The target is a methylated-DNA--protein-cysteine methyltransferase from Oscillospiraceae, or possibly one domain of it, from an enzyme family that repairs alkylated guanine in DNA. The site spans a helical stretch rich in alanine and basic residues, the loops around it and the N-terminus.

Target sequence: MEFHQKIYELVRRIPYGKVSSYGQLAVLAGRPGAARAVGHAMRVCRDPSIPCHRVVHQDGSTTASFDAIERHTQQRLLEAEGVLFSSDHKVIMSQFQWRPEIS

Starting antibody Fv: VH: EVQLVESGGGLVQPGGSLRLSCAASGFTISTYYIHWVRQAPGKGLEWLGEIKLRDGEIDYADSVKGRFTISADTSKNTAYLQMNSLRAEDTAVYYCARDRDYYDPNGIAYWGQGTLVTVSS VL: DIQMTQSPSSLSASVGDRVTITCRASQDIYDELAWYQQKPGKAPKLLIYSASTLQSGVPSRFSGSGSGTDFTLTISSLQPEDFATYYCQQLFMSPLTFGQGTKVEIK

Computed backbone of the complex, before any changes:
């Protein structure tokens, strides 16, 4: 409960047109190596105001299971925000990965 | 069909080294997570580590950290377990196995048949 | 590290019995718990994931329940082919630890 709420607060801070990764959020939450727990928080999120579509794998790829079900939904949402993808369907992380201020 | 095949097991002396291979077919290892799990004779399952290529992450159990190294060669669709400084207590059947990703963690549904490593003088 | 404690270590039961195996985590793992069956000389077989979701192809006599720290695997009517060792595993946070196992013997 507390960990999930901390992750959701961090996800809300990801700017429009930027992305974060599961590993980056784990580090920001003070638990490096807890990327699986971040993944769980994203999977069970029920609040549509939380921009969960801005969380991708570190290589910029979206969730294969998600894309197979809803056919490029995460990519389309990110492209609508101006996020660019490579020809192999990965976010260009060098340009779009969120770089939060020192907190 | 999804298959994982371990190879490279055998007899090795204490202090020696051995490299295990996990050849995957029916899927691309770069889009899944590969685990190594061992089972000593008559004992339970012990998770050793995983390689998560999409996320650039490799995790290890404390029992093997520093002695074992997990790697992969995507061009061969194969994961590896390099085992150094082997001890008698490393004697076990070694499995590789496949998991999905962070968003859809469906447990470890696909396992290889295992390869036996025996460490004895 | 998250410790996983199974109970009992072994049990004997008759065909048709209801069998219950418990697994306790040393900290909250939410529902990130899997159950496996292993027969001698074979790799483990996934039965249950996410604490209560039945893996495709697994008989409906298997069920899982629990969340947080306390989890239960139930076999509603034990069959001869259910003679095996059962393991829980947490998948919440690395290292992805297993319980020590529960051996089920047919009486």

Numbering runs sequentially along each chain. Antibody residues are marked heavy or light, and all others are the target's. Every structure and binding outcome here is computed, and none is measured.

At the start, heavy Glu50 and heavy Asp99 form salt bridges with target Arg36. Heavy CDR2 meets the loop from His57 to Ser61, heavy CDR3 reaches Arg43 and Phe66, and the light chain covers His4, Ala37 and His40. This Fv is the first working design.

Heavy D101R with light L96V gives a large loss in predicted affinity. Heavy Asp101 rests against target His57, whereas the arginine finds no steady partner. Light Leu96 packs against Arg36, which the shorter valine hardly reaches. Lost packing and extra positive charge at a basic site could both contribute, and a new salt bridge from heavy Asp104 to Arg43 does not compensate.

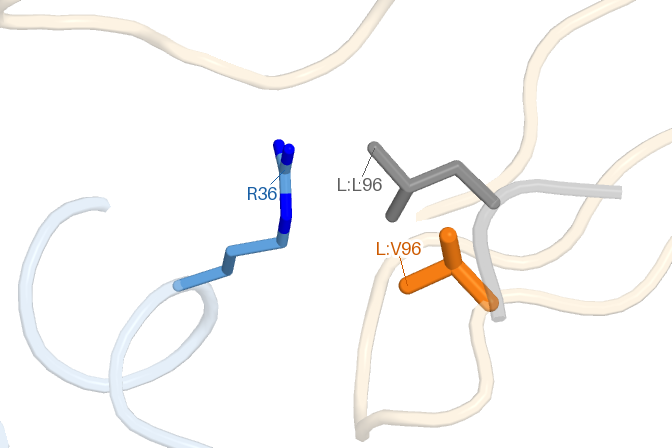
Light L96V beside target Arg36, with the old side chain gray, the new one orange and target residues blue. Here and below, any dashes link polar atoms that lie close in one sampled model; the description keeps to bonds found in a majority of the models.

Once heavy D55N and heavy Y103M are in the sequence, predicted affinity is much lower. Heavy Asp55 normally hydrogen-bonds to target His57 and the Gln58 backbone, while heavy Tyr103 lies against Met42, Arg43, Thr63 and Phe66. The variant gives up a charge and an aromatic ring, but it has no reliable pose to show which matters more.

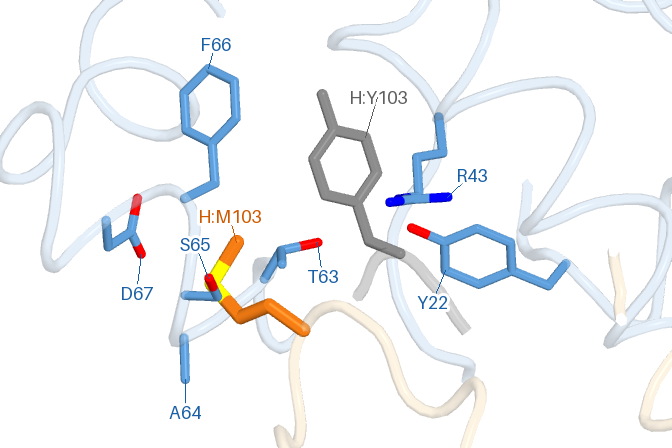
Heavy Y103M, overlaid on the earlier pose, near target Arg43, Thr63 and Phe66.

Heavy R54Y, heavy Y103W and light F92L are worth a look, because together they severely impair modelled binding. Tyrosine at heavy 54 keeps the packing on target His57 but loses arginine's hydrogen bonds to Asp59, Ser61 and Thr62. The tryptophan trades Arg43 for Tyr22, and the leucine lets go of Ala37. The damage may be spread across both chains.

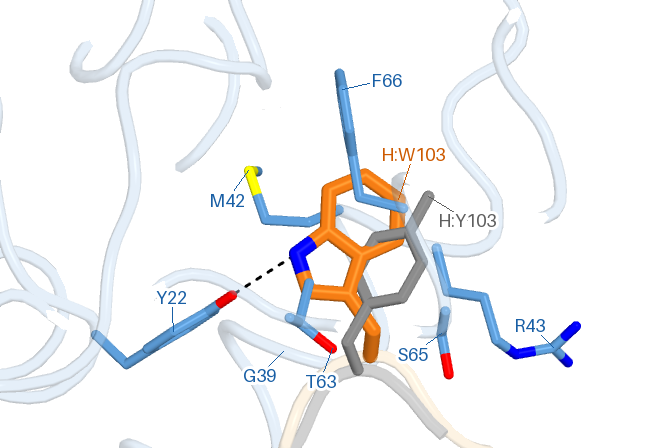
Heavy Y103W among target Tyr22, Met42, Arg43, Thr63 and Phe66.

Flagging heavy D101S, heavy P105K and light Y30D: predicted to be far looser than the working design. No dependable pose emerges. The mutations remove the aspartate beside target His57, put a lysine where proline skims Arg36 and Arg43, and take away the ring covering Met1, His4 and His40. Charge repulsion and lost packing are both plausible causes.

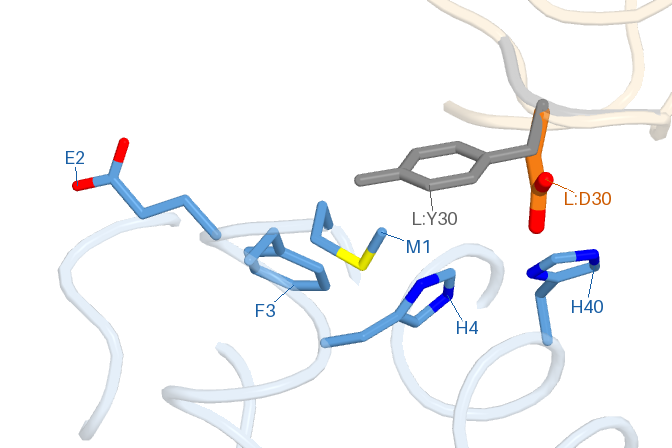
Light Y30D, overlaid on the earlier pose, near target Met1, His4 and His40.

For heavy G56D, light E32R and light F92L, predicted binding shows no clear direction. The new aspartate only grazes target Gln58. Light Arg32 keeps glutamate's packing on His40 and adds a hydrogen bond, but sits near the like-charged Arg43, which now pairs with heavy Asp104. Light Leu92 holds Ala37 as phenylalanine does. The starting Fv remains the working design.

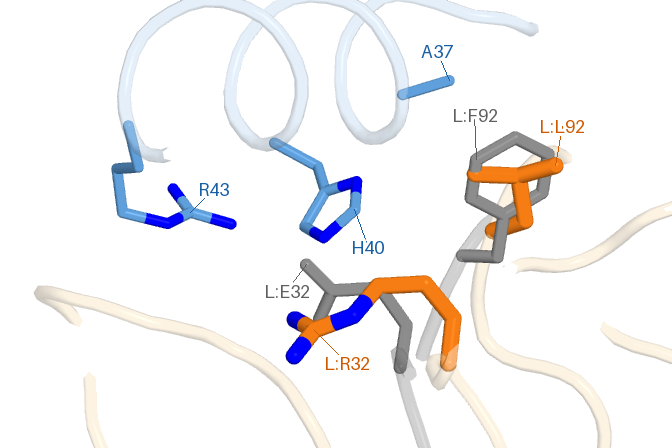
Light F92L and light E32R with target Ala37, His40 and Arg43.

Heavy D104S, light Y30E and light D31E bring a steep drop in predicted affinity. Serine loses heavy Asp104's hydrogen bond to target Ser65. Light Glu30 hydrogen-bonds to His4 but leaves His40, and light Glu31 fails to keep aspartate's hydrogen bond to that same histidine. A weakened hold on His40 may explain part of the loss.

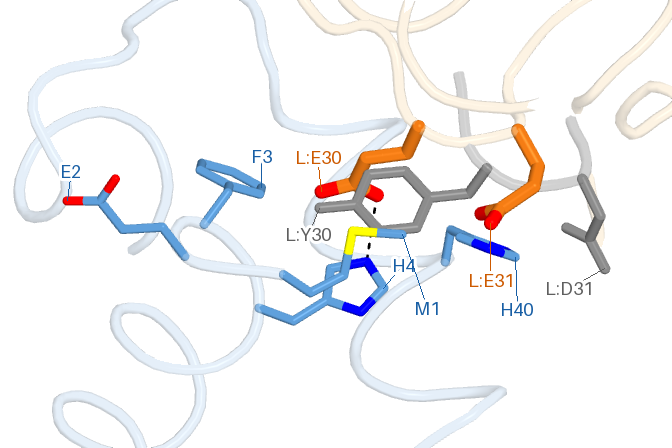
Light Y30E and light D31E near target Met1, His4 and His40.

With heavy R54L, heavy Y103T and light Y30L in place, expected affinity is far lower. The pose shifts. Heavy Leu54 retains target His57 and the backbone bond to Asp59, but loses Ser61 and Thr62. The small threonine makes no lasting contact, and light Leu30 misses His40. These smaller side chains appear unable to span the same surface.

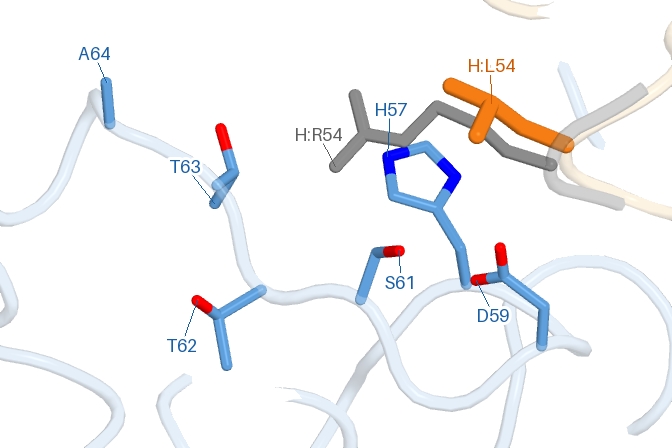
Heavy R54L beside target His57, Asp59, Ser61 and Thr62.

Heavy D55T, heavy Y103H and heavy D104E merit a look, since they are predicted to weaken binding greatly. The original residues engage target His57, the patch around Phe66, and Ser65, respectively. The replacements are all polar but differ in reach and shape. Without a trustworthy pose, the cause stays unresolved.

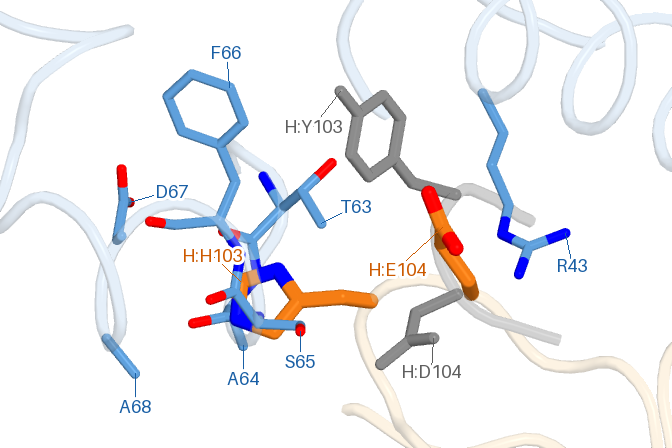
Heavy Y103H and heavy D104E, overlaid on the earlier pose, near target Arg43, Ser65 and Phe66.

Flagging heavy E50I, light D31F and light L91G: probably much looser than the working design, by prediction. Isoleucine cannot make heavy Glu50's salt bridge to target Arg36, nor phenylalanine light Asp31's hydrogen bond to His40. Glycine removes a leucine at the edge of Arg36. Leaving that arginine short of a counter-charge could be costly, though the placement is too uncertain to tell.

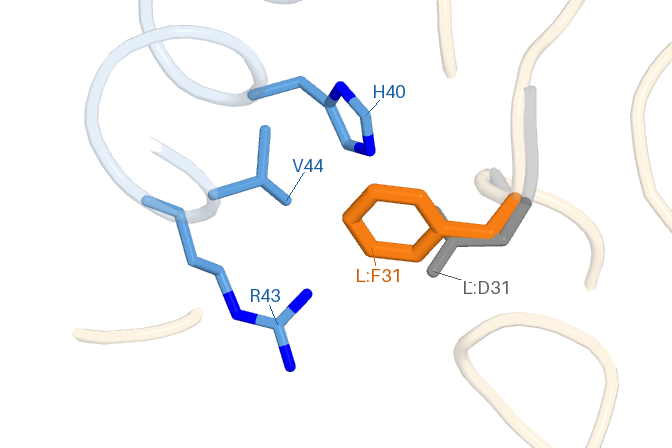
Light D31F, overlaid on the earlier pose, near target His40, Arg43 and Val44.

For heavy D55Y with heavy D99A, the direction of predicted binding is downward. Alanine gives up the salt bridge to target Arg36. The tyrosine still leans on His57 and reaches Ser65, but loses aspartate's hydrogen bonds to His57 and Gln58. The pose moves and heavy Arg54 leaves His57 and Asp59, suggesting that one or both acids help position the antibody.

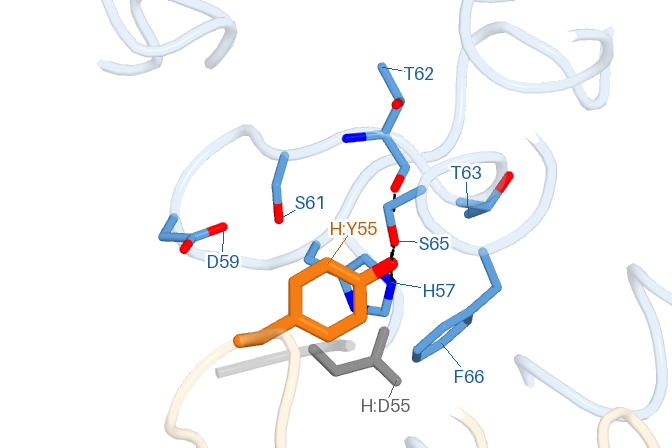
Heavy D55Y near target His57, Asp59 and Ser65, with the old binder overlaid on the new pose.

Heavy G56D with light E32R yields a gain in predicted affinity. Aspartate packs against target Gln58, where glycine offers nothing steady. Light Arg32 stays on His40 despite the nearby Arg43, which gains a salt bridge from heavy Asp104 and a backbone hydrogen bond from heavy Tyr103. Removing the glutamate may free Arg43 for these partners, though neither mutation is tested alone.

This becomes the working design. It differs from the earlier neutral variant only in keeping light Phe92, so phenylalanine is favored over leucine here, perhaps because its ring also reaches target Phe3.

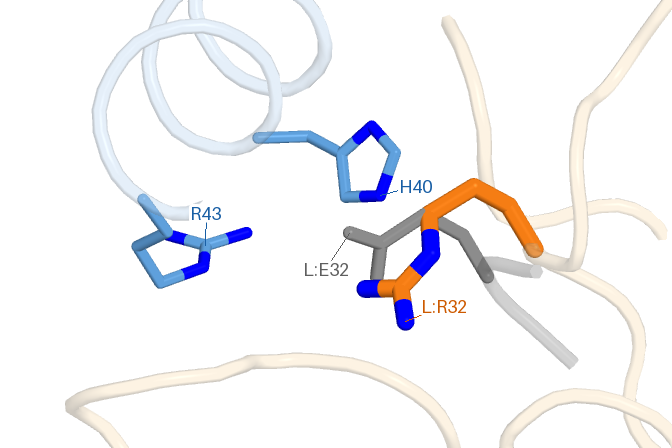
Light E32R beside target His40 and Arg43.

Once heavy R100K and light F92W are added, predicted affinity is about unchanged. Neither residue at heavy 100 holds the target steadily. Tryptophan extends the packing from Phe3 and Ala37 to His4 and His40, but loses the backbone hydrogen bond to Ala37, possibly an even trade. Neither mutation is kept.

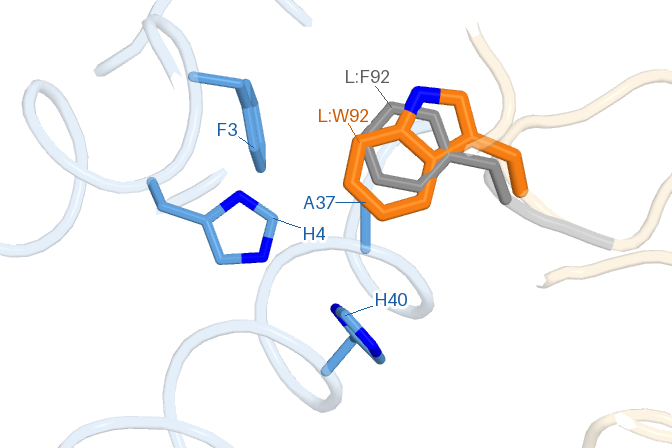
Light F92W among target Phe3, His4, Ala37 and His40.

Heavy D99E with light Y30E deserves a look, because the pair impairs computed binding. The longer heavy-chain acid still pairs with target Arg36. Light Glu30 hydrogen-bonds to His4 and His40, but gives up tyrosine's packing on both and its bond to Glu2. Light Phe92 also loses Phe3 and its backbone bond. Polar contacts seem a poor substitute for the ring, although D99E may share the cost.

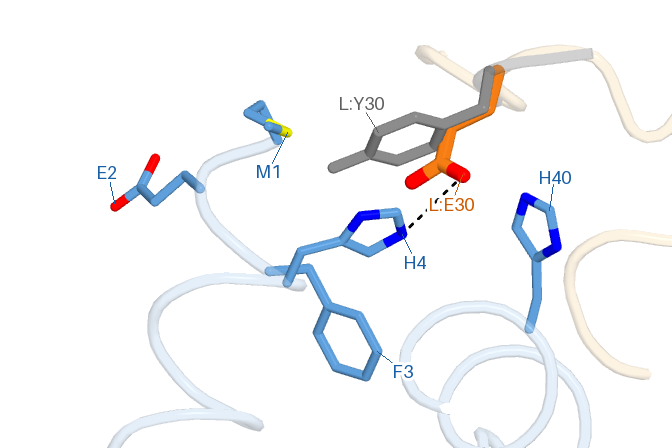
Light Y30E near target Glu2, His4 and His40.

Flagging light R32Y, L91V and M93L: predicted to be looser than the working design. The tyrosine hydrogen-bonds to target His4 and the Ala37 backbone, and valine, like leucine, only brushes Arg36. Light Leu93 keeps Ala34 but swaps Phe3 and Ala37 for Arg31 and Gly33. Heavy Tyr103 loses its bond to Arg43, and heavy Pro105 its packing on Arg36. With gains and losses mixed, the contacts give no clear explanation.

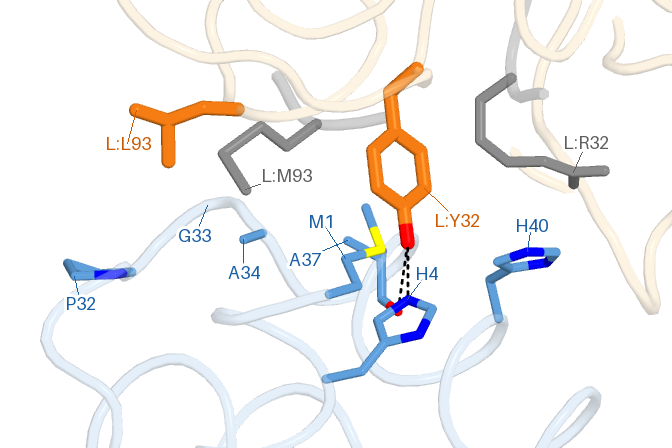
Light M93L and light R32Y near target His4, Gly33, Ala34, Ala37 and His40.

For light D31E with light R32K, predicted binding heads sharply downward. Both charges are conserved, and light 31 makes only glancing contact with target His40 either way. Lysine, however, loses arginine's packing on His40, and light Tyr30 comes off it too. Arginine's flat guanidinium group may suit the histidine ring better, though D31E is also present in an earlier large loss.

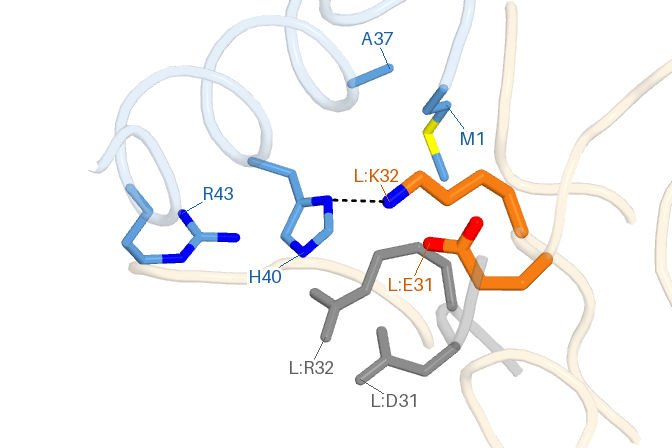
Light R32K and light D31E near target His40 and Arg43.

Heavy S30Y with light F92W produces a predicted affinity gain. Heavy Ser30 has no steady partner, whereas tyrosine is long enough to pack against target Asp59 and hydrogen-bond to it. Tryptophan again adds His4 and His40 at the expense of the Ala37 backbone bond. Since F92W appears earlier in a neutral pair, the tyrosine is the likelier contributor. Both mutations enter the working design.

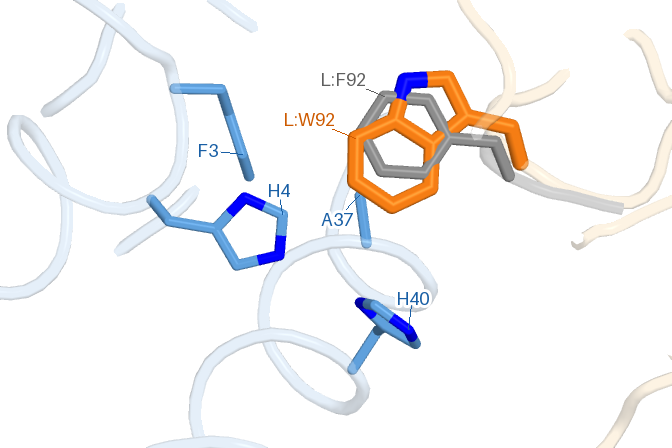
Light F92W against target Phe3, His4, Ala37 and His40.

Once heavy D55R, light D31T and light M93E are in, predicted affinity is much lower. The complex cannot be placed with confidence. Arginine reverses the charge of the aspartate bonded to target His57, and threonine replaces a residue at the fringe of His40. Glutamate puts a charge where methionine covers Phe3, Ala34 and Ala37, a nonpolar patch that probably suits it poorly.

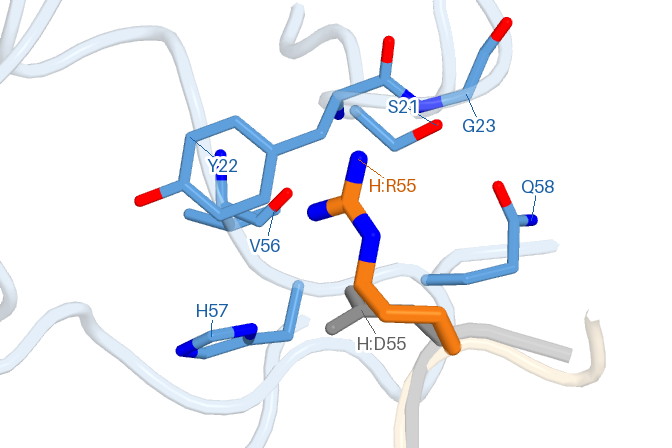
Heavy D55R, overlaid on the earlier pose, near target Tyr22, His57 and Gln58.

Heavy K52N, heavy E57I and light W92F are worth a look, because they improve predicted binding. Heavy Lys52 only skims target His57, and asparagine makes no steady contact. Isoleucine packs against Ala35, which glutamate hardly touches, a sensible match for a methyl side chain. Phenylalanine gives up His4 and His40 but restores the Ala37 backbone bond, while heavy Arg54 gains packing on Asp59 and loses Ser61. The credit cannot be divided, and all three are kept.

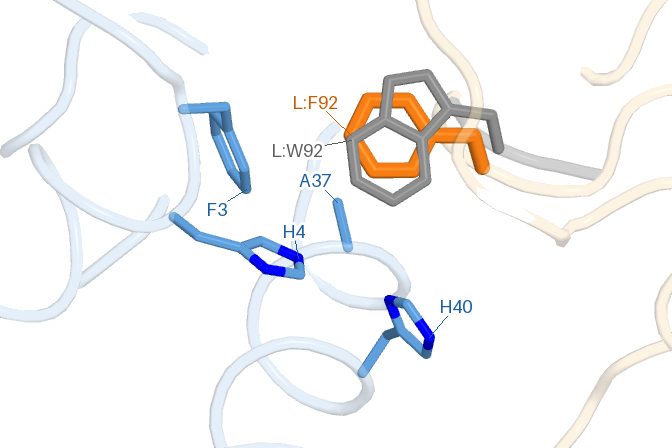
Light W92F among target Phe3, His4, Ala37 and His40.

That variant is the best overall, with a confidently modelled interface and predicted binding far stronger than at the start. It carries heavy S30Y, K52N, G56D and E57I, plus light E32R.

Final design: VH: EVQLVESGGGLVQPGGSLRLSCAASGFTIYTYYIHWVRQAPGKGLEWLGEINLRDDIIDYADSVKGRFTISADTSKNTAYLQMNSLRAEDTAVYYCARDRDYYDPNGIAYWGQGTLVTVSS VL: DIQMTQSPSSLSASVGDRVTITCRASQDIYDRLAWYQQKPGKAPKLLIYSASTLQSGVPSRFSGSGSGTDFTLTISSLQPEDFATYYCQQLFMSPLTFGQGTKVEIK

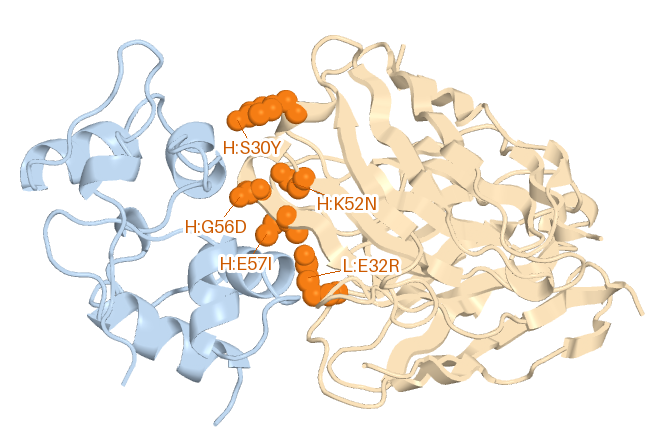
The whole final complex, with the target pale blue, the binder pale orange and side chains that differ from the start as orange spheres.

The predictions favor a binder built around target Arg36, with acids at heavy 50 and 99, a hydrogen bond from heavy His35, and packing from heavy Tyr33, heavy Pro105, light Leu91 and light Leu96. The loop from His57 to Asp59 suits hydrogen-bonding side chains, namely heavy Tyr30, Arg54 and Asp55, with heavy Asp56 resting on Gln58. Target Arg43 is served by heavy Asp104 and the backbone of heavy Tyr103.

Target His4 and His40 appear to prefer flat groups, with light Tyr30 across both and light Arg32 on His40. The nonpolar Phe3, Ala34, Ala35 and Ala37 suit light Phe92, light Met93 and heavy Ile57. At light 92, tryptophan is tolerated and leucine is less favored.

The predictions argue against removing the acids around Arg36 or replacing heavy Arg54, Asp55, Asp101, Tyr103, Asp104 or light Tyr30. Even charge-conserving swaps near His40 call for caution. Because the mutations come in groups, these preferences are firmer for combinations than for any single residue.